User: The target is a dinitrogenase iron-molybdenum cofactor biosynthesis domain-containing protein from Eubacteriales.

Target sequence: MIYRIAIGTSDRVNITEHFGKCNRFHILDISQENDSITFVEERTTSHNETCTSHEEAVILDKINALKDCQLVLVKQIGGWSEKQLVHNGIVPLQQQGSINQALIKIKHFYKKHQFREAI

Starting minibinder: MTREEMREAARYLLEERVRIRREFGMEGELRPLYSDEELRSREGIRMAARFLYAFFRRFREEFPGLFRLAEELYRSSQ

The predicted pose of the binder on its target:
């Protein structure tokens, strides 16, 4: 199984972005079978606003652009945005520091909780 | 489920959500996502149940028992 992670990063080394302010996400795929990491793309979720529209609509558009992701890794996220991500099947992970260290913890989580059928 | 049972299930699942997030290395929450006061109302329980069902559906393979409880809570809260 493969799980897709969107990362809010400006330097590709650390988790640096606020979810609500981030217009560009680093998208990775992780294989549960061999722990390989595949770079997918830098995904732009820009909004081209000419007037003050509802910030909620901009956030929902951003979430829709990330609907193929299982996880979103950001430095900061508001409670409303967190709830909207979860309702769209995306789990937000709020933390700071190294992307690599975060990926290690994510891989360990899925390995630790991997279901094994008794046959 | 009674309203009291739903409230307790919601509190339990919210705590389990916090534990799962801690396994990812997330910082602890400064405020609960749904307060005890919010969970006293029918609408607060309904909103929390909907959220918890969505959350644990993502982890239904890793935590099938928690997902089943979240599903029961959601169904009862409708």
């Amino acid at each position: 199984m493969i799980y897709r992670i969107a990362i809010g990063t400006s330097d590709r080394v650390n988790i640096t972005e606020h979810f609500g302010k981030c217009n560009r996400f680093h998208i990775l795929d992780i294989s549960q079978e061999n722990d390989s990491i595949t770079f997918v793309e830098e995904r732009t979720t820009s909004h081209n606003e000419t007037c003050t529209s509802h910030e909620e609509a901009v956030i929902l558009d951003k979430i829709n652009a990330l609907k193929d992701c299982q996880l979103v890794l950001v430095k900061q996220i508001g409670g409303w945005s967190e709830k909207q991500l979860v309702h769209n099947g995306i789990v937000p992970l709020q933390q700071q520091g190294s992307i690599n260290q975060a990926l290690i913890k994510i891989k360990h989580f899925y390995k630790k909780h991997q279901f094994r059928e008794a046959i | 489920m009674t309203r009291e049972e739903m409230r307790e299930a919601a509190r339990y699942l919210l705590e389990e959500r916090v534990r799962i997030r801690r396994e990812f290395g997330m910082e602890g929450e400064l405020r609960p996502l749904y307060s005890d006061e919010e969970l006293r109302s029918r609408e607060g329980i309904r909103m929390a149940a909907r959220f918890l069902y969505a959350f644990f559906r993502r982890f239904r393979e890793e935590f099938p028992g928690l997902f089943r409880l979240a599903e029961e809570l959601y169904r009862s809260s409708q």

All structures and binding outcomes here are computed, not measured.

The first trial is F59S/E61I. In binder helix 3, F59 rests on target V91 and F109, while E61 grazes target M1. Does predicted binding go down?

Advisor: Yes, it goes down, and no reliable bound arrangement emerges. Serine probably leaves a hydrophobic patch uncovered, though the two mutations cannot be separated. The starting design remains the parent.

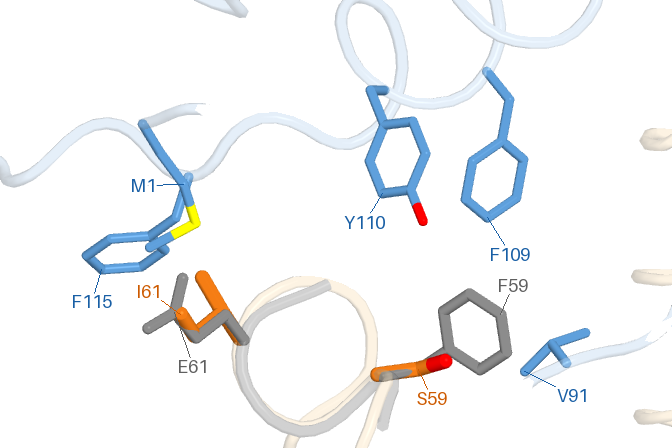
F59S/E61I overlaid on the parent's pose, with old side chains gray, new ones orange and target residues, including M1, V91 and F109, blue. Each close-up shows one of several predicted models, with close polar atoms joined by dashes; the discussion ignores those that don't recur across predictions.

User: Binder E27 brushes target Q94 and Q96, and E62 lies against target Y110 and H113. Categorise E27H/E62W: affinity-enhancing, affinity-reducing or affinity-neutral.

Advisor: Affinity-reducing, by prediction. The complex is too uncertain to assign contacts. Tryptophan may crowd its neighbours, but either mutation could be responsible.

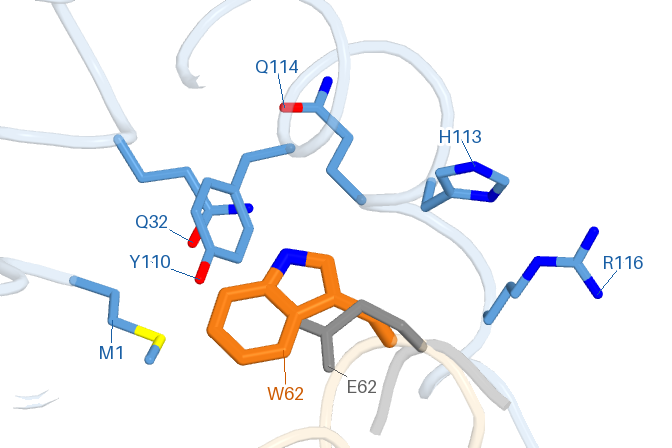
E62W near target Y110 and H113.

User: Binder E23 touches target F109, salt-bridges K112 and hydrogen-bonds H113; binder Y34 leans on target K83. Does E23L/Y34W improve on the parent?

Advisor: No, predicted binding declines, with no dependable pose. Leucine cannot make glutamate's polar links, which may matter, as may the bulkier tryptophan.

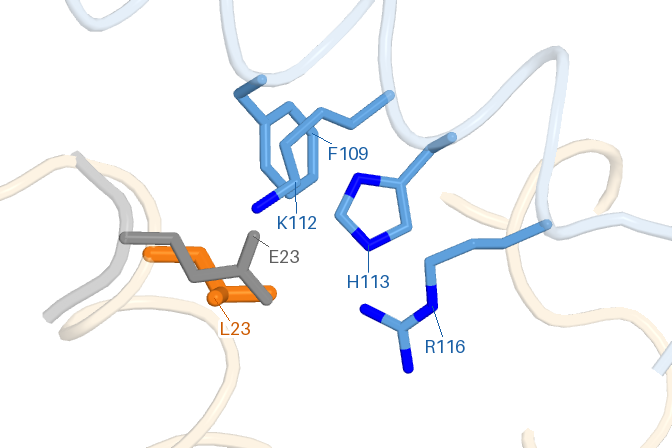
E23L near target F109, K112 and H113.

User: M26, in the binder loop, contacts target L93 and Q94. True or false: M26N would favor binding.

Advisor: True, as modelled, and this becomes the parent. N26 hydrogen-bonds to the backbone of target Q94, and binder E27 gains a backbone-to-backbone bond there. The short amide seems to help align the loop along the target strand.

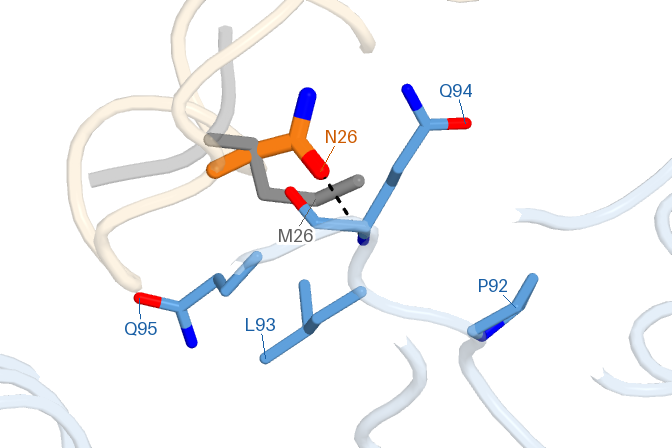
M26N beside target L93, Q94 and Q95.

User: R21, in binder helix 1, salt-bridges target E82, hydrogen-bonds the P92 backbone and touches L93. Sort R21V: stronger binder, weaker binder or no change.

Advisor: No real change is predicted, so the parent stays. Valine keeps only the contact with target L93, suggesting that arginine's polar links bring little net benefit.

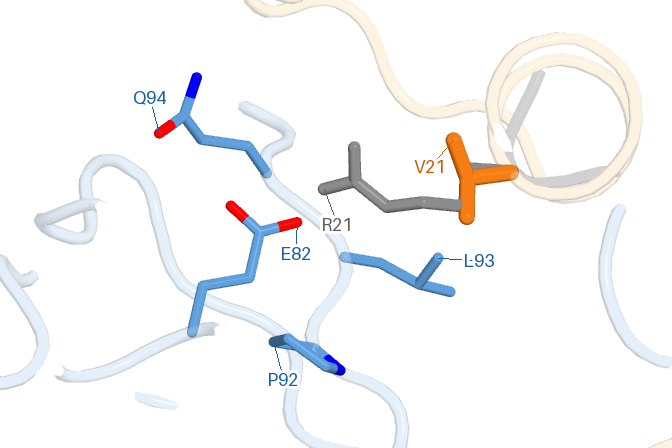
R21V near target E82, P92 and L93.

User: F24, in binder helix 1, sits among target L71, L93, I106, F109 and Y110. After F24L, does binding go down?

Advisor: No, predicted binding rises greatly, and F24L joins the parent. Leucine retains target L93, I106 and F109, while binder E27, R58 and E62 gain contacts with target Q95, V91 and Y3, respectively. A smaller hydrophobic side chain may let the surrounding interface settle closer.

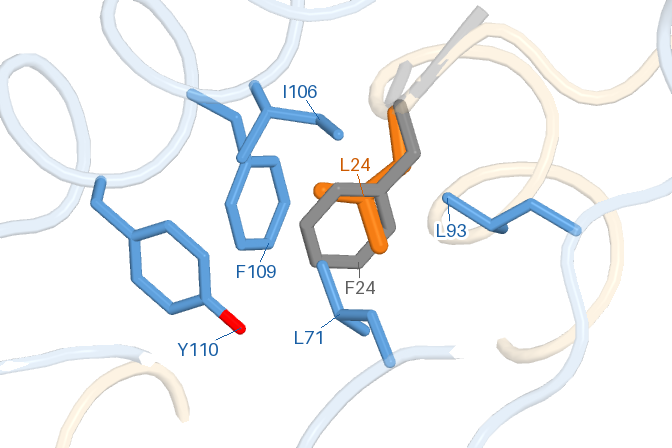
F24L among target L71, L93, I106, F109 and Y110.

User: Y12, in binder helix 1, has no lasting target contact. Is Y12R affinity-enhancing, affinity-reducing or affinity-neutral?

Advisor: Affinity-neutral in the prediction, and not kept. Arginine finds no steady partner either, presumably because the position lies outside the interface.

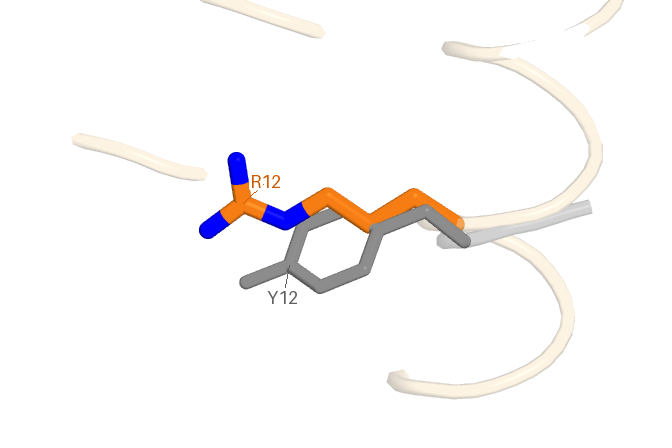
Y12R, with no target residue close enough to show.

User: Binder N26 touches target L93 and Q94 and bonds to the latter's backbone. Compared with the parent, does N26Y bind better?

Advisor: No, modelled binding declines sharply. Tyrosine still touches both residues but loses the hydrogen bond. Like methionine, it offers bulk where a short polar group apparently fits better.

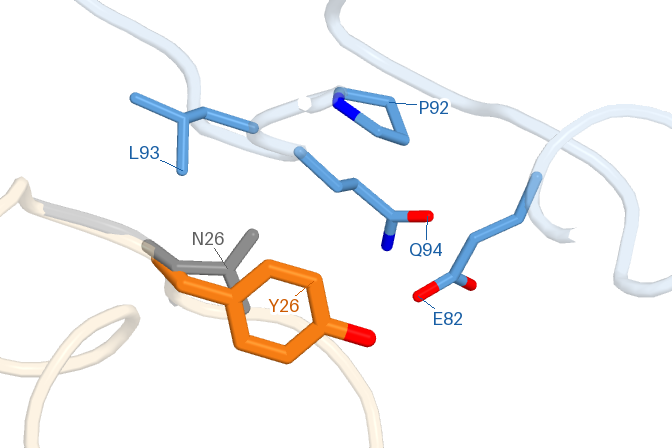
N26Y beside target P92, L93 and Q94.

User: Binder R21 engages target E82, P92 and L93; F51, in binder helix 3, meets target K83 and V86. True or false: R21Y/F51L would favor binding.

Advisor: True, by prediction, and both carry forward. Y21 hydrogen-bonds target E82 and rests on V91, while L51 meets target V86 and H87. Binder L24, G25 and E27 add hydrogen bonds to target Q95 or Q96. Tyrosine's ring and hydroxyl may suit this mixed surface, but neither mutation can take sole credit.

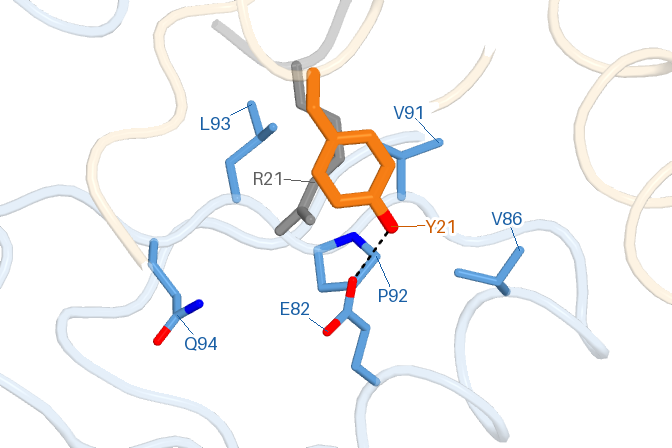
R21Y near target E82, V86 and V91.

User: Binder M47 skims target H87, and F63, just past helix 3, lies on target F109 and H113. Sort M47N/F63N: stronger, weaker or no change.

Advisor: No appreciable change is expected, and the parent stands. Both asparagines only graze those same partners. New contacts elsewhere, including binder R50 bonding to target H87, may offset the lost ring.

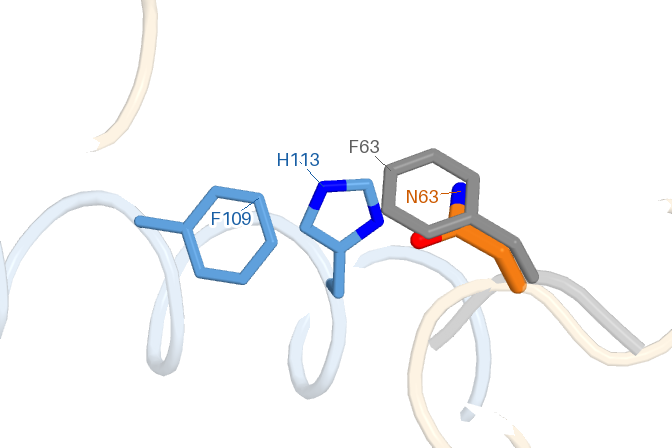
F63N beside target F109 and H113.

User: F63I alone replaces that same ring against target F109 and H113. Does binding go down?

Advisor: No, predicted binding stays level, and F63 remains. Isoleucine keeps target H113 but not F109, so an aromatic side chain seems dispensable here.

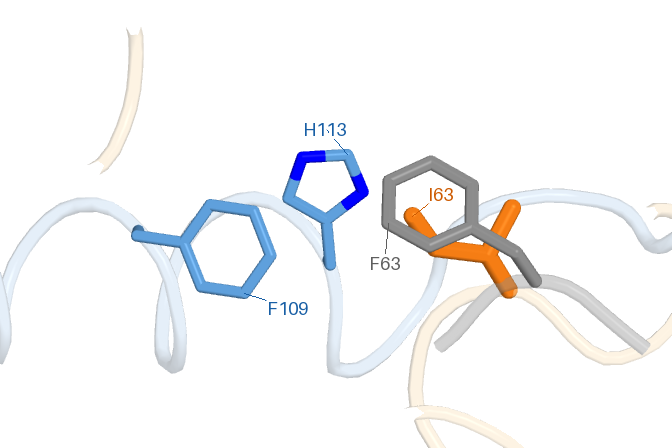
F63I beside target F109 and H113.

User: Binder E62 now hydrogen-bonds target Y3 and touches Y110 and H113. Categorise E62Q: enhancing, reducing or neutral.

Advisor: Neutral for computed affinity, leaving the parent unchanged. Glutamine keeps target Y110 and H113 but loses the Y3 bond. Neither that bond nor the charge appears essential.

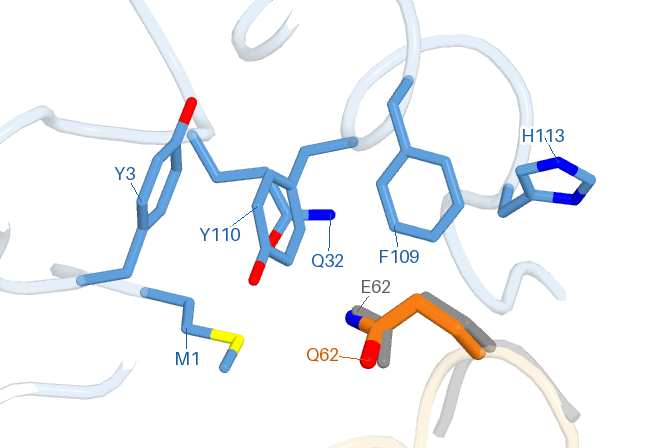
E62Q near target Y3, Y110 and H113.

User: L33, in the binder loop, covers target E82, K83 and V86, and its backbone bonds to K83. Does L33D improve binding?

Advisor: No, predicted binding declines. Aspartate salt-bridges target K83 but sits near the negative E82, and the loop loses backbone bonds to target Q94. Repulsion and lost hydrophobic cover probably outweigh the new ion pair.

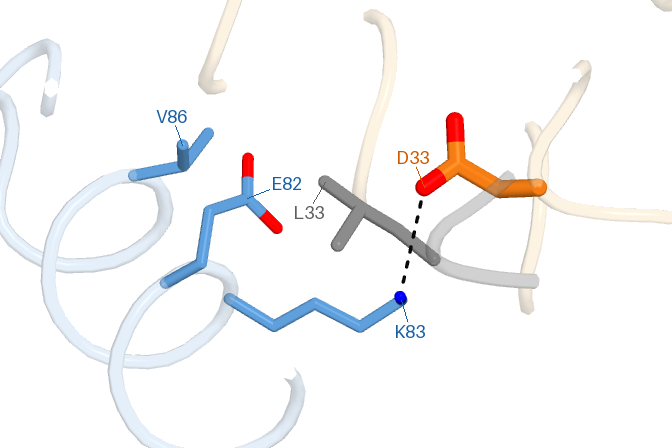
L33D near target E82, K83 and V86.

User: Binder E27 bonds to the backbones of target Q94 and Q96, touches Q95 and salt-bridges K105. True or false: E27Q would favor binding.

Advisor: False; modelled binding is essentially unaffected, so E27 stays. Glutamine preserves everything except the salt bridge, which evidently adds little, as is common for exposed ion pairs.

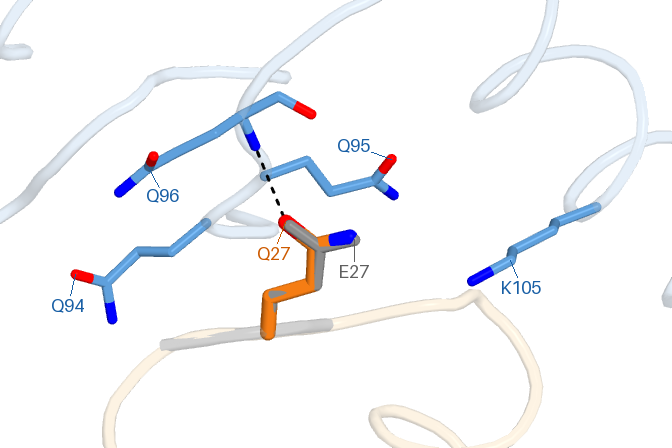
E27Q near target Q94, Q95, Q96 and K105.

User: E38, in binder helix 2, only just reaches target K83. Which bin fits E38Y: stronger, weaker or no change?

Advisor: Weaker, as predicted. Tyrosine makes no stable contact, and the binder loop loses hydrogen bonds to target Q94 and I77. Lost attraction to target K83 may contribute, but the local contacts do not clearly explain this.

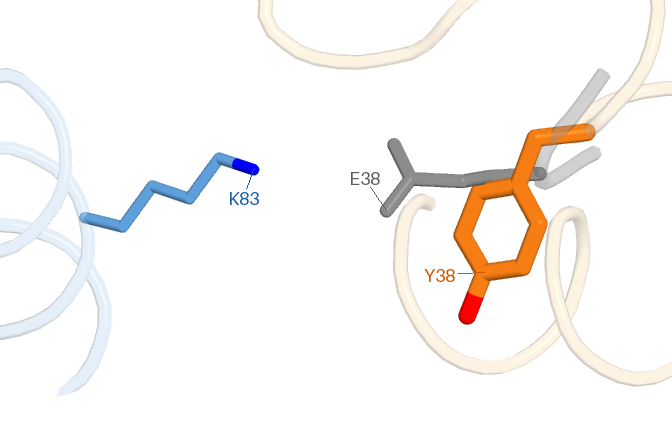
E38Y near target K83.

User: Binder N26 bonds to the target Q94 backbone, and F63 meets target F109 and H113. After N26I/F63L, does binding go down?

Advisor: Yes, predicted binding drops. I26 touches target L93 and Q95 without the hydrogen bond, and L63 keeps only target H113. Since position 63 tolerates other replacements, N26I is the likelier cause, though it is not isolated.

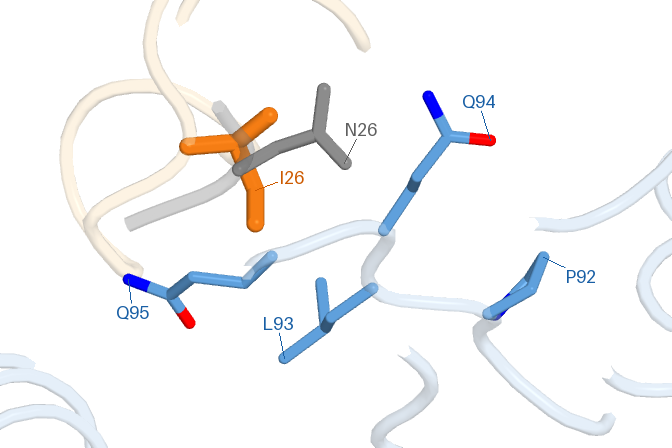
N26I beside target L93, Q94 and Q95.

User: R31, in the binder loop, bonds to the target I77 backbone, lies over G78 and G79 and salt-bridges E82. Categorise R31E: enhancing, reducing or neutral.

Advisor: Reducing, for predicted affinity. Glutamate merely brushes target G79 and E82, and binder backbone bonds to target Q94 and Q95 disappear. Reversing the charge likely removes an anchor for the loop.

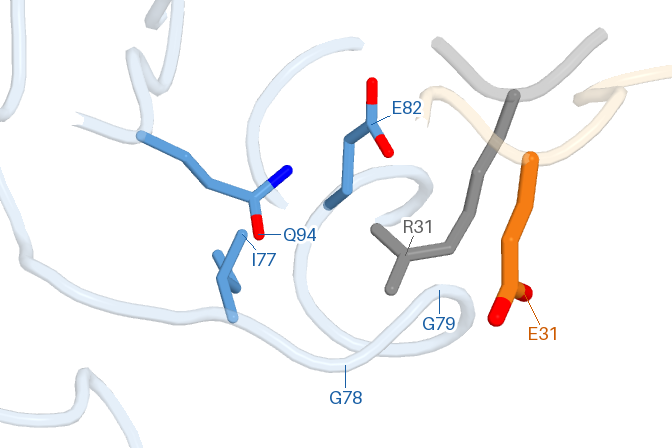
R31E near target I77, G78, G79 and E82.

User: Which design ranks highest overall?

Advisor: The parent carrying R21Y/F24L/M26N/F51L, predicted to bind far better than the start.

Its sequence: MTREEMREAARYLLEERVRIYRELGNEGELRPLYSDEELRSREGIRMAARLLYAFFRRFREEFPGLFRLAEELYRSSQ

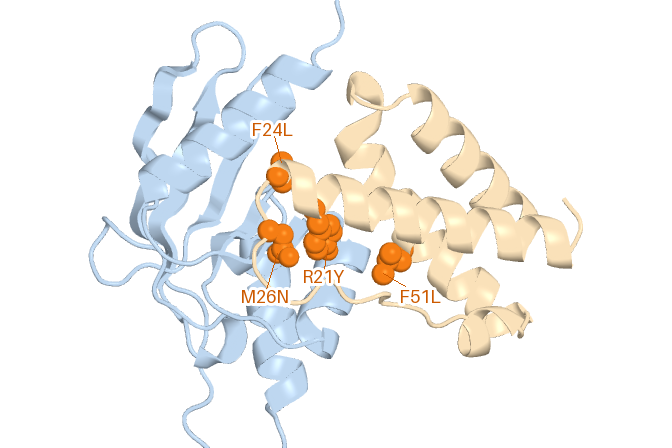
The final complex, with the target pale blue, the binder pale orange and the side chains of R21Y/F24L/M26N/F51L as orange spheres.

User: What does this target want from a binder?

Advisor: The predictions most clearly favor leucine over phenylalanine at binder position 24, against target L93 and F109, and asparagine at 26, bonding to the target Q94 backbone. Along the loop, they favor positive R31 near target E82 and hydrophobic L33 over target K83 and V86. Binder Y21 and L51 help as a pair. Binder E23 and F59 look worth keeping, though that evidence comes from double mutations, and E38 is preferred to tyrosine for unclear reasons.

Binder positions 12 and 63 tolerate change, and 27 and 62 each accept glutamine. The predictions argue against large or hydrophobic side chains at 26, and against acidic ones at 31 or 33, close to target E82.